Side-chain changes in a nanobody directed at a Streptomyces YceI-like protein

The surface covered by the nanobody was a largely nonpolar patch of loops and adjoining strands on a lipid/polyisoprenoid-binding YceI-like domain-containing protein from Streptomyces. Every structure and binding outcome described here was computed, and nothing was measured.

Target sequence: MTVDGTWAITYQGPTGDKQADLVLSTDGTTMTGTFDGTPIDDGEIHGTEFSYTAKLTSPAKIKVKTTGTVDGDTMSGKVKAAFMTFKFSGKRKAE

Starting nanobody sequence: QVQLQESGGGLVQAGGSLRLSCAASGNLSLINYVGWYRQAPGKEREFVAAIKSSGETQYADSVKGRFTISRDNAKNTVYLQMNSLKPEDTAVYYCASHNLKYWGQGTQVTVSS

In silico complex, binder last:
């Protein structure tokens, strides 16, 4: 299963869960895409494990490192910044 | 529950220095990490610096080498030493803890050219 496509992401926020779209494309071990419309950086995928750098905007603008694992039409992982860790899960969007 | 209160803001000329304080209502040694954030007029609030209870620190690229975060557990206070201030550092500065759940009310820093 390729990670290419659009994913509906649910992630932890301080006042409840937040939603975003993650659009991914791969070329070998290089992964590119957008998180909530903003380009990701330094994207890598090795087997089912992936990572990238992104900028979150809520509750504050901060550069984050995301790591995760894909399992079929689902994914899960962690977003880390400034010693904070937030969990996320995702489902592949139809189409 | 934690209460955070910032102080030490003010007006300063470019190139000057300020030290901000973030006083915590509880035992600071029990707070795993505290961060400083800032919000300029018309902009989103952004990360500045963070410090763990262990003393390990992280900084936004825009402030590295100019700002230093530190903590004093005996005084239940986290400090942000801001040197070589620039007009673009003008903002309300907030401290926050517990994965951004608890925030102070902010202290204004204005850097004039």
């Amino acid at each position: 299963m390729t990670v290419d496509g659009t994913w509906a992401i649910t992630y932890q926020g301080p006042t409840g869960d937040k939603q975003a779209d993650l659009v991914l494309s791969t070329d070998g071990t290089t992964m590119t895409g957008t998180f909530d419309g903003t380009p990701i950086d330094d994207g890598e995928i090795h087997g089912t494990e992936f990572s990238y750098t992104a900028k979150l905007t809520s509750p504050a603008k901060i550069k984050v490192k995301t790591t995760g694992t894909v399992d079929g039409d689902t994914m899960s992982g962690k977003v880390k910044a400034a010693f904070m860790t937030f969990k996320f899960s995702g489902k592949r969007k139809a189409e | 529950q934690v209460q955070l209160q910032e102080s030490g803001g003010g007006l300063v000329q470019a190139g000057g220095s300020l030290r901000l304080s973030c006083a915590a209502s509880g035992n600071l040694s029990l707070i795993n990490y505290v961060g400083w954030y800032r919000q300029a007029p018309g902009k989103e609030r952004e990360f500045v610096a963070a410090i763990k209870s262990s003393g390990e620190t992280q900084y936004a690229d825009s402030v590295k080498g100019r700002f230093t975060i530190s903590r004093d557990n005996a005084k239940n206070t986290v400090y942000l030493q801001m040197n070589s201030l620039k007009p673009e550092d003008t903002a309300v500065y907030y401290c926050a803890s517990h994965n951004l759940k608890y925030w102070g009310q902010g202290t204004q820093v204005t850097v004039s050219s």

Residues were numbered sequentially along each chain, without an antibody numbering scheme. In the starting model, the nanobody framework lay along target residues Thr57 to Ile62, with Arg45 and Phe47 forming backbone hydrogen bonds to target Lys61. CDR1 and CDR2 gathered around target Phe83, and CDR3 reached target Pro59, Met84 and Phe86. All changes were made in the nanobody, and each mutant was built from and compared with the best design so far, termed the parent sequence.

The first mutant combined I51V, N99H and L100G. Ile51 had grazed target Phe83, Asn99 had rested on target Met84 and Phe86, and Leu100 on target Pro59 and Met84. Against the target, these changes made for a worse predicted binder. No reliable pose emerged. Glycine removed a nonpolar side chain and may have loosened CDR3, although its effect was not isolated.

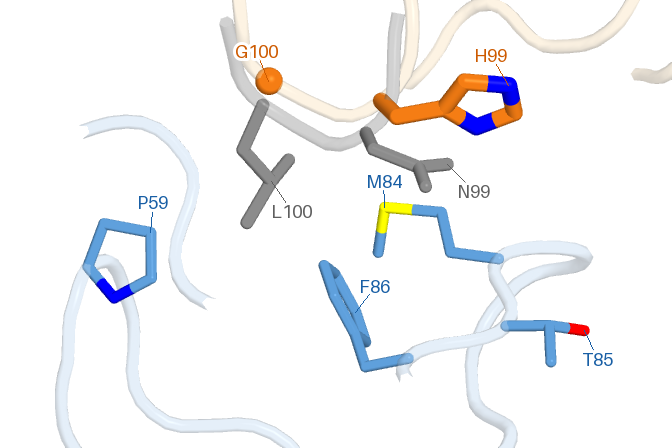
N99H and L100G overlaid on the parent pose near target Pro59, Met84, Thr85 and Phe86, with old side chains gray, new ones orange and target residues blue. Dashes in these pictures mark polar contacts in a single prediction; the text goes by what most predictions agree on, which may be fewer bonds.

H98Y and L100F were both in CDR3, where His98 had no stable contact and Leu100 lay against target Pro59 and Met84. The pair amounted to a predicted upgrade to binding and was carried forward. Tyr98 rested on target Met84 and hydrogen-bonded to the Thr85 backbone, while Phe100 kept the leucine's contacts and added target Pro14. Nanobody Tyr33 and Arg45 gained hydrogen bonds to the target backbone at Ala82 and Pro59, respectively, though Arg45, Ala50 and Asn99 each lost some packing. The larger rings probably covered the proline and methionine surface more fully.

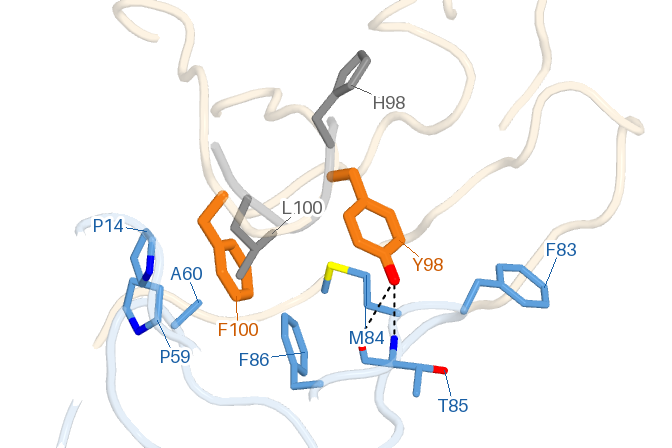
H98Y and L100F near target Pro14, Pro59, Met84 and Thr85.

T57V and N99I replaced a threonine at the edge of target Phe83 and an asparagine lying on target Phe86. This mutant was predicted to engage the target far less strongly than the parent sequence did, and it could not be placed with confidence. Both changes removed polar groups, so added hydrophobicity alone appeared insufficient here.

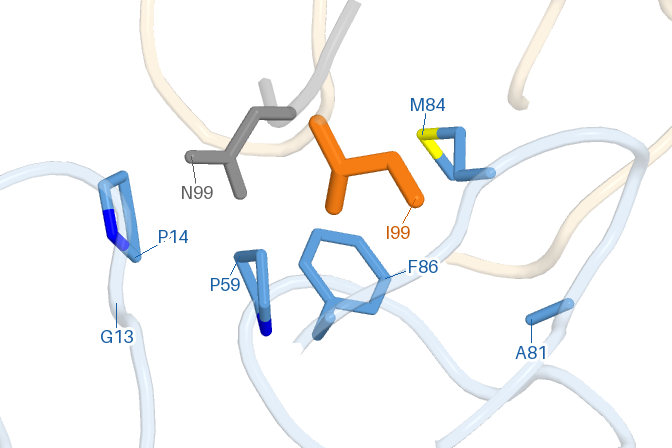
N99I overlaid on the parent pose near target Pro14, Met84 and Phe86.

K52E, Q58E and N99K were tested together. Lys52 and Gln58 had flanked target Phe83, Gln58 had also hydrogen-bonded to the target Ala82 backbone, and Asn99 had touched target Phe86. The changes made for a better predicted binder, which became the parent sequence. Both glutamates stayed on Phe83, although the bond from position 58 was lost. Lys99 lay across target Met84 and Phe86 and hydrogen-bonded to the Thr85 backbone. Its long, flexible chain plausibly suited this nonpolar surface, but the glutamates may also have contributed.

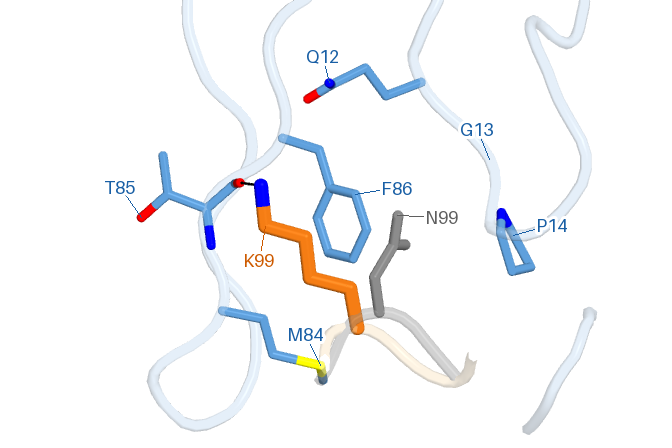
N99K near target Gln12, Met84, Thr85 and Phe86.

Next came Y33H, T57W and F100S. Tyr33 had covered target Phe83 and Met84, Thr57 had skimmed Phe83, and Phe100 had spanned target Pro14, Pro59, Met84 and Phe86. The set represented a large downgrade to predicted binding, with no dependable pose. Smaller, more polar residues at 33 and 100 probably sacrificed packing, and tryptophan may have been hard to accommodate.

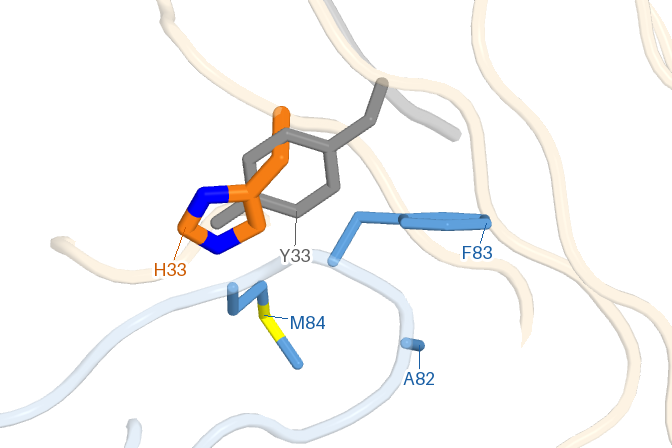
Y33H near target Ala82, Phe83 and Met84.

I51V and E56R altered CDR2, where Ile51 had only brushed target Phe83 and Glu56 had leaned on it. In the prediction, this mutant engaged the target much less strongly than the parent sequence did. Its placement was uncertain, and the contacts did not reveal whether the shortened side chain or the reversed charge was responsible.

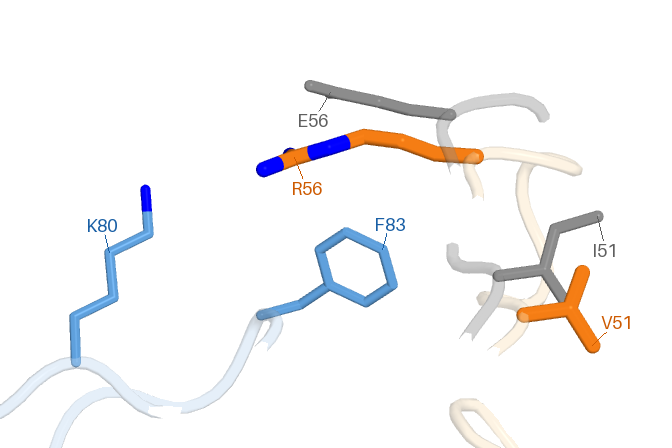
E56R and I51V with target Lys80 and Phe83.

E58Y and F100Y introduced tyrosines in place of a glutamate on target Phe83 and the ring spanning target Pro14, Pro59, Met84 and Phe86. They made for a far worse predicted binder, without a credible pose. A hydroxyl at 100 might have been poorly satisfied among nonpolar neighbors, or a ring at 58 might have crowded Phe83.

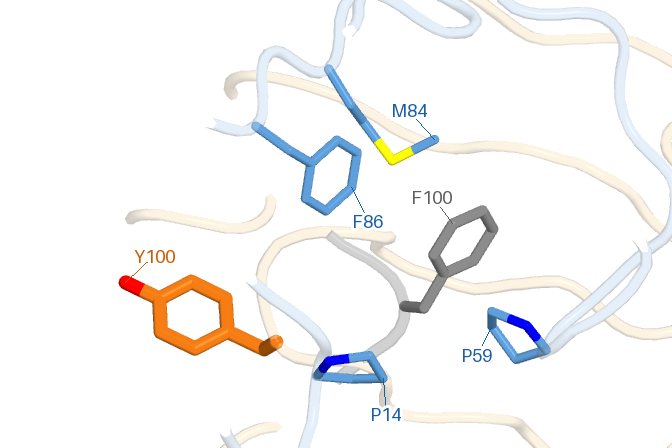
F100Y overlaid on the parent pose near target Pro14, Pro59, Met84 and Phe86.

Another mutant carried A50L, K99T and F100L. Ala50 had touched target Phe83 in this parent, Lys99 had contacted target Met84, Thr85 and Phe86, and Phe100 had filled the adjacent proline-lined site. The combination was a steep downgrade to modelled binding, and no pose was convincing. Leu100 had supported a pose in the starting design, so crowding at 50 or the shorter reach of Thr99 probably contributed.

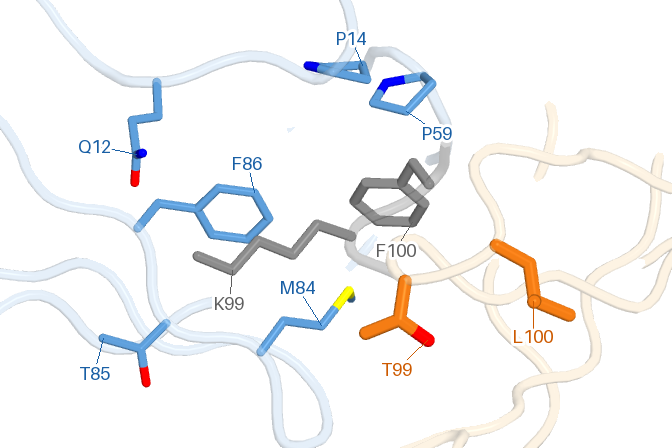
K99T and F100L overlaid on the parent pose near target Pro14, Pro59, Thr85 and Phe86.

Y33F, E58I and K99N changed two residues bordering target Phe83 and the lysine bonded to the target Thr85 backbone. The mutant was expected to engage the target far less strongly than the parent sequence did. Phe33 still covered target Phe83 and Met84, and Ile58 touched Ala82 and Phe83. Asn99, however, retained only target Phe86, and nanobody Arg45 lost its bond to the target Pro59 backbone. The lost hydrogen bonds may have outweighed the extra packing at 58.

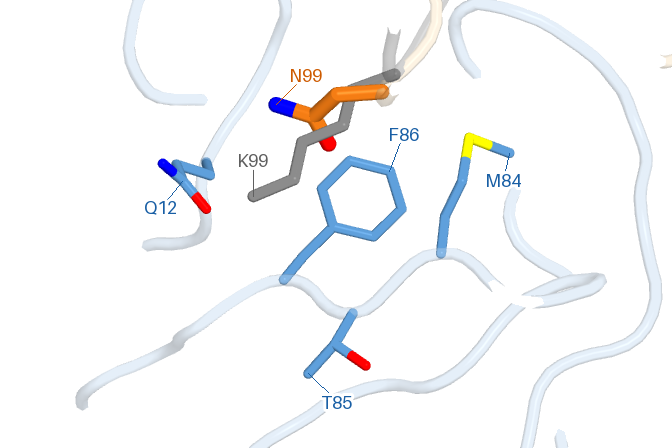
K99N near target Gln12, Met84, Thr85 and Phe86.

With T57I, E58M and K99Y, the residues replaced had respectively grazed target Phe83, rested on it, and stretched along target Met84 to Phe86. The result was a much worse predicted binder that lacked a well-defined pose. A rigid tyrosine was perhaps unable to follow the lysine's path, though both CDR2 changes also removed polar groups.

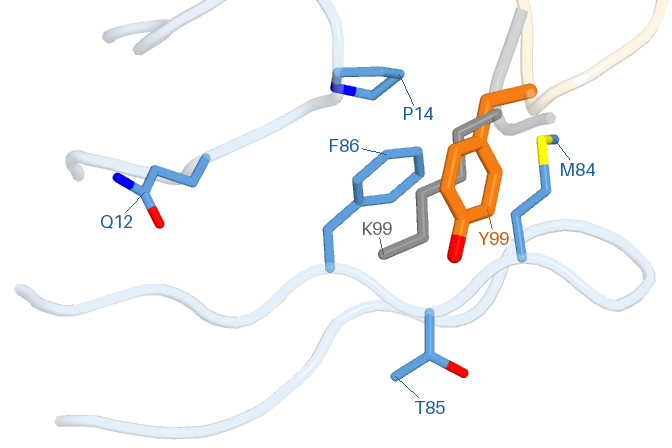
K99Y near target Gln12, Pro14, Met84, Thr85 and Phe86.

E52Y, K99R and F100Y affected a glutamate against target Phe83 and the CDR3 pair sharing target Met84 and Phe86. Together they were a major downgrade to predicted binding, and the complex could not be modelled reliably. Retaining a positive charge at 99 and a ring at 100 was apparently not enough in this combination, in which every new side chain was bulkier.

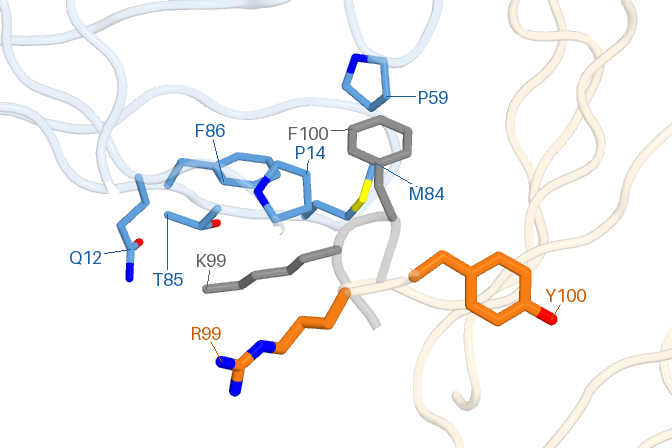
K99R and F100Y overlaid on the parent pose near target Pro14, Pro59, Thr85 and Phe86.

I51Y and E52M replaced neighbors that had made marginal and direct contact, respectively, with target Phe83. This mutant was computed to engage the target far less strongly than the parent sequence did, and its pose remained unresolved. Position 51 usually faces into the nanobody fold, so tyrosine may have disturbed the support for CDR2.

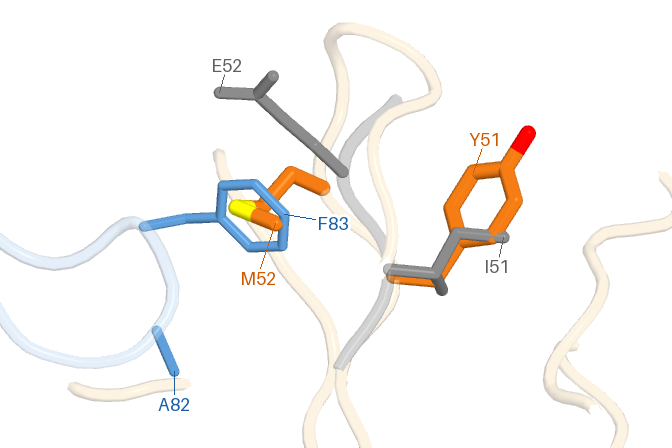
I51Y and E52M overlaid on the parent pose near target Ala82 and Phe83.

E58A and K99N shortened the glutamate on target Phe83 and the lysine contacting target Met84, Thr85 and Phe86. They made for a far worse predicted binder. Ala58 still touched Phe83, whereas Asn99 again lacked the Met84 contact and the Thr85 backbone bond. The repeated loss suggested that lysine's reach mattered, although Glu58 had been removed on both occasions.

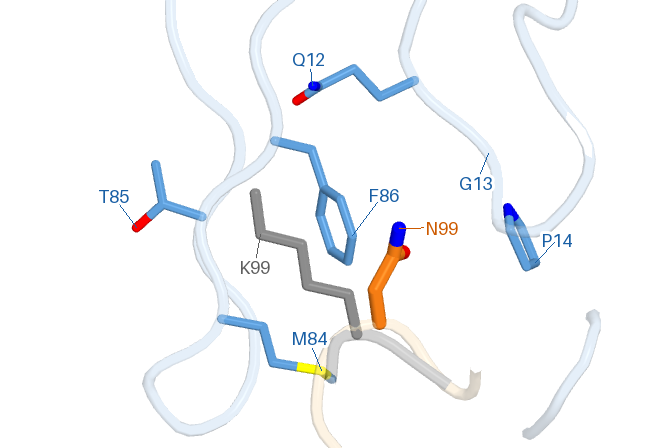
K99N near target Pro14, Met84, Thr85 and Phe86.

A50G, E56M and E58N altered three CDR2 residues that had all lain against target Phe83. They constituted a large downgrade to expected binding, leaving no trustworthy pose. Shorter side chains at 50 and 58 may have opened the pocket around that ring.

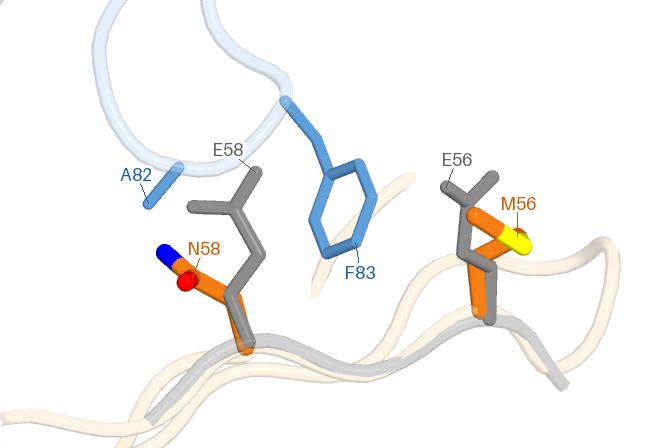
E56M and E58N overlaid on the parent pose near target Ala82 and Phe83.

Y33M, E58K and K99G involved all three CDRs. Tyr33 and Glu58 had bordered target Phe83, and Lys99 had run along target Met84 to Phe86. The mutant was predicted to engage the target much less strongly than the parent sequence did, and no settled arrangement was found. Losing the ring, reversing a charge and removing the lysine side chain could each have contributed.

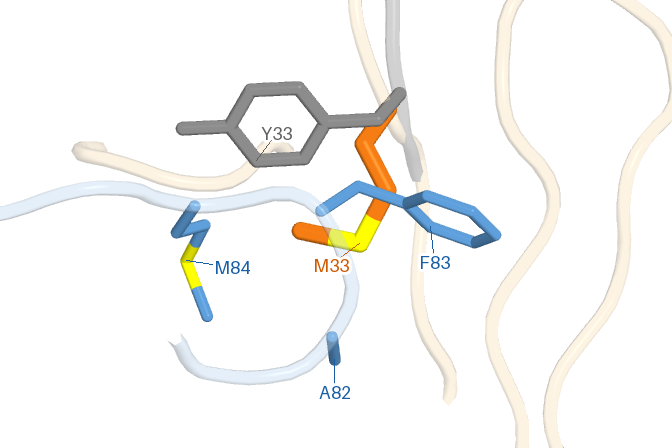
Y33M overlaid on the parent pose near target Ala82, Phe83 and Met84.

E56M, K99Y and F100V replaced another contact with target Phe83 and the CDR3 residues that together covered target Pro14, Pro59 and Met84 to Phe86. They made for a far worse modelled binder, whose position was indeterminate. Valine was probably too short to span the phenylalanine's site, and the lysine was again absent.

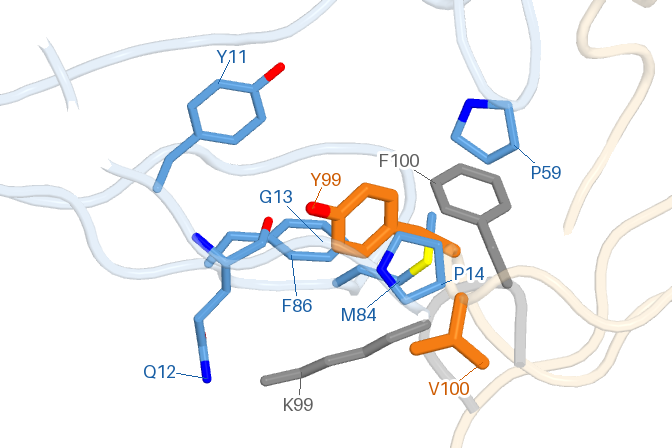
K99Y and F100V overlaid on the parent pose near target Pro14, Pro59, Met84 and Phe86.

L28E and S29D, at CDR1 positions with no persistent target contact, were combined with E56R, at a position adjoining target Phe83. This was a predicted upgrade to binding, and the mutant became the parent sequence. Arg56 stayed on Phe83, nanobody Glu58 gained contact with target Ala82, and the new acidic residues remained off the interface. These contacts did not clearly explain the gain. Because E56R was tolerated here, I51V became the likelier cause of their earlier joint loss, unless the CDR1 changes compensated.

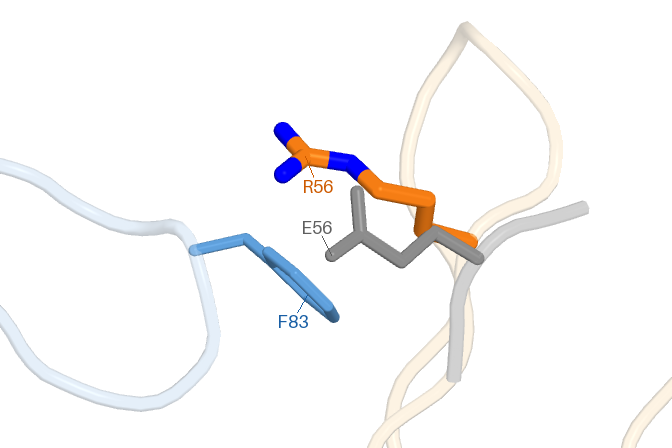
E56R beside target Phe83.

E52D and Y98H shortened a glutamate on target Phe83 and replaced the tyrosine that touched target Met84 and bonded to the Thr85 backbone. The mutant was predicted to engage the target far less strongly than the parent sequence did. Asp52 only skimmed Phe83, His98 kept Met84 but lacked the hydrogen bond, and nanobody Phe100 lost target Pro14. Both replacements appeared too short to maintain the parent's contacts.

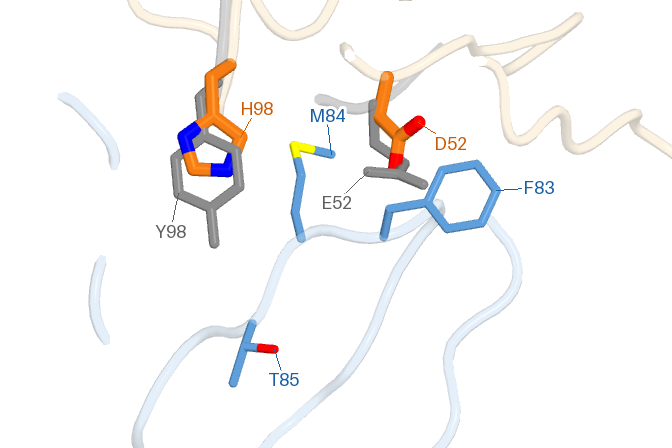
E52D and Y98H near target Phe83, Met84 and Thr85.

The best design overall carried L28E, S29D, K52E, E56R, Q58E, H98Y, N99K and L100F. Its predicted binding was far better than that of the starting nanobody, although confidence in the interface was only moderate. In this model, Lys99 also hydrogen-bonded to target Gln12.

Final nanobody sequence: QVQLQESGGGLVQAGGSLRLSCAASGNEDLINYVGWYRQAPGKEREFVAAIESSGRTEYADSVKGRFTISRDNAKNTVYLQMNSLKPEDTAVYYCASYKFKYWGQGTQVTVSS

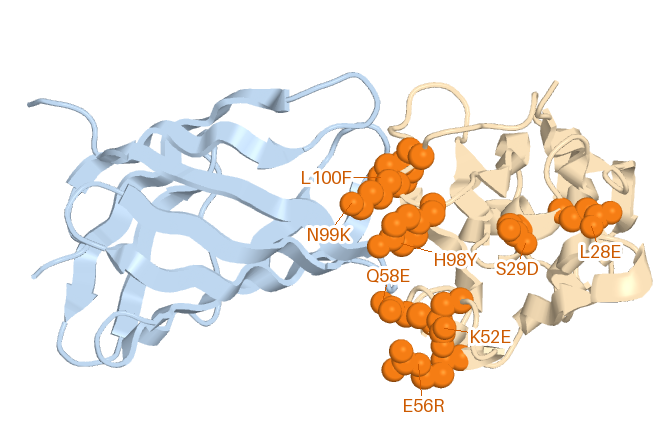
The final complex, with the target pale blue, the nanobody pale orange and side chains differing from the start as orange spheres.

No change was tested alone, so the preferences at individual positions remained inferences. The predictions favored surrounding target Phe83 with nanobody Tyr33 and long, charged side chains at 52, 56 and 58 (glutamate, arginine and glutamate). In CDR3, they favored Tyr98 and Lys99, which combined packing on target Met84 or Phe86 with hydrogen bonds to the Thr85 backbone, and Phe100, which bridged those nonpolar residues and target Pro14 and Pro59. The framework contacts along target Thr57 to Ile62 were present in both the starting and final models, and those nanobody residues were never varied. The patterns to avoid, according to the predictions, were shortening the side chains at 52, 58 or 98 to 100, replacing Tyr33, Ala50, Ile51 or Thr57, and exchanging Glu58, Lys99 or Phe100 for other residues, even chemically similar ones.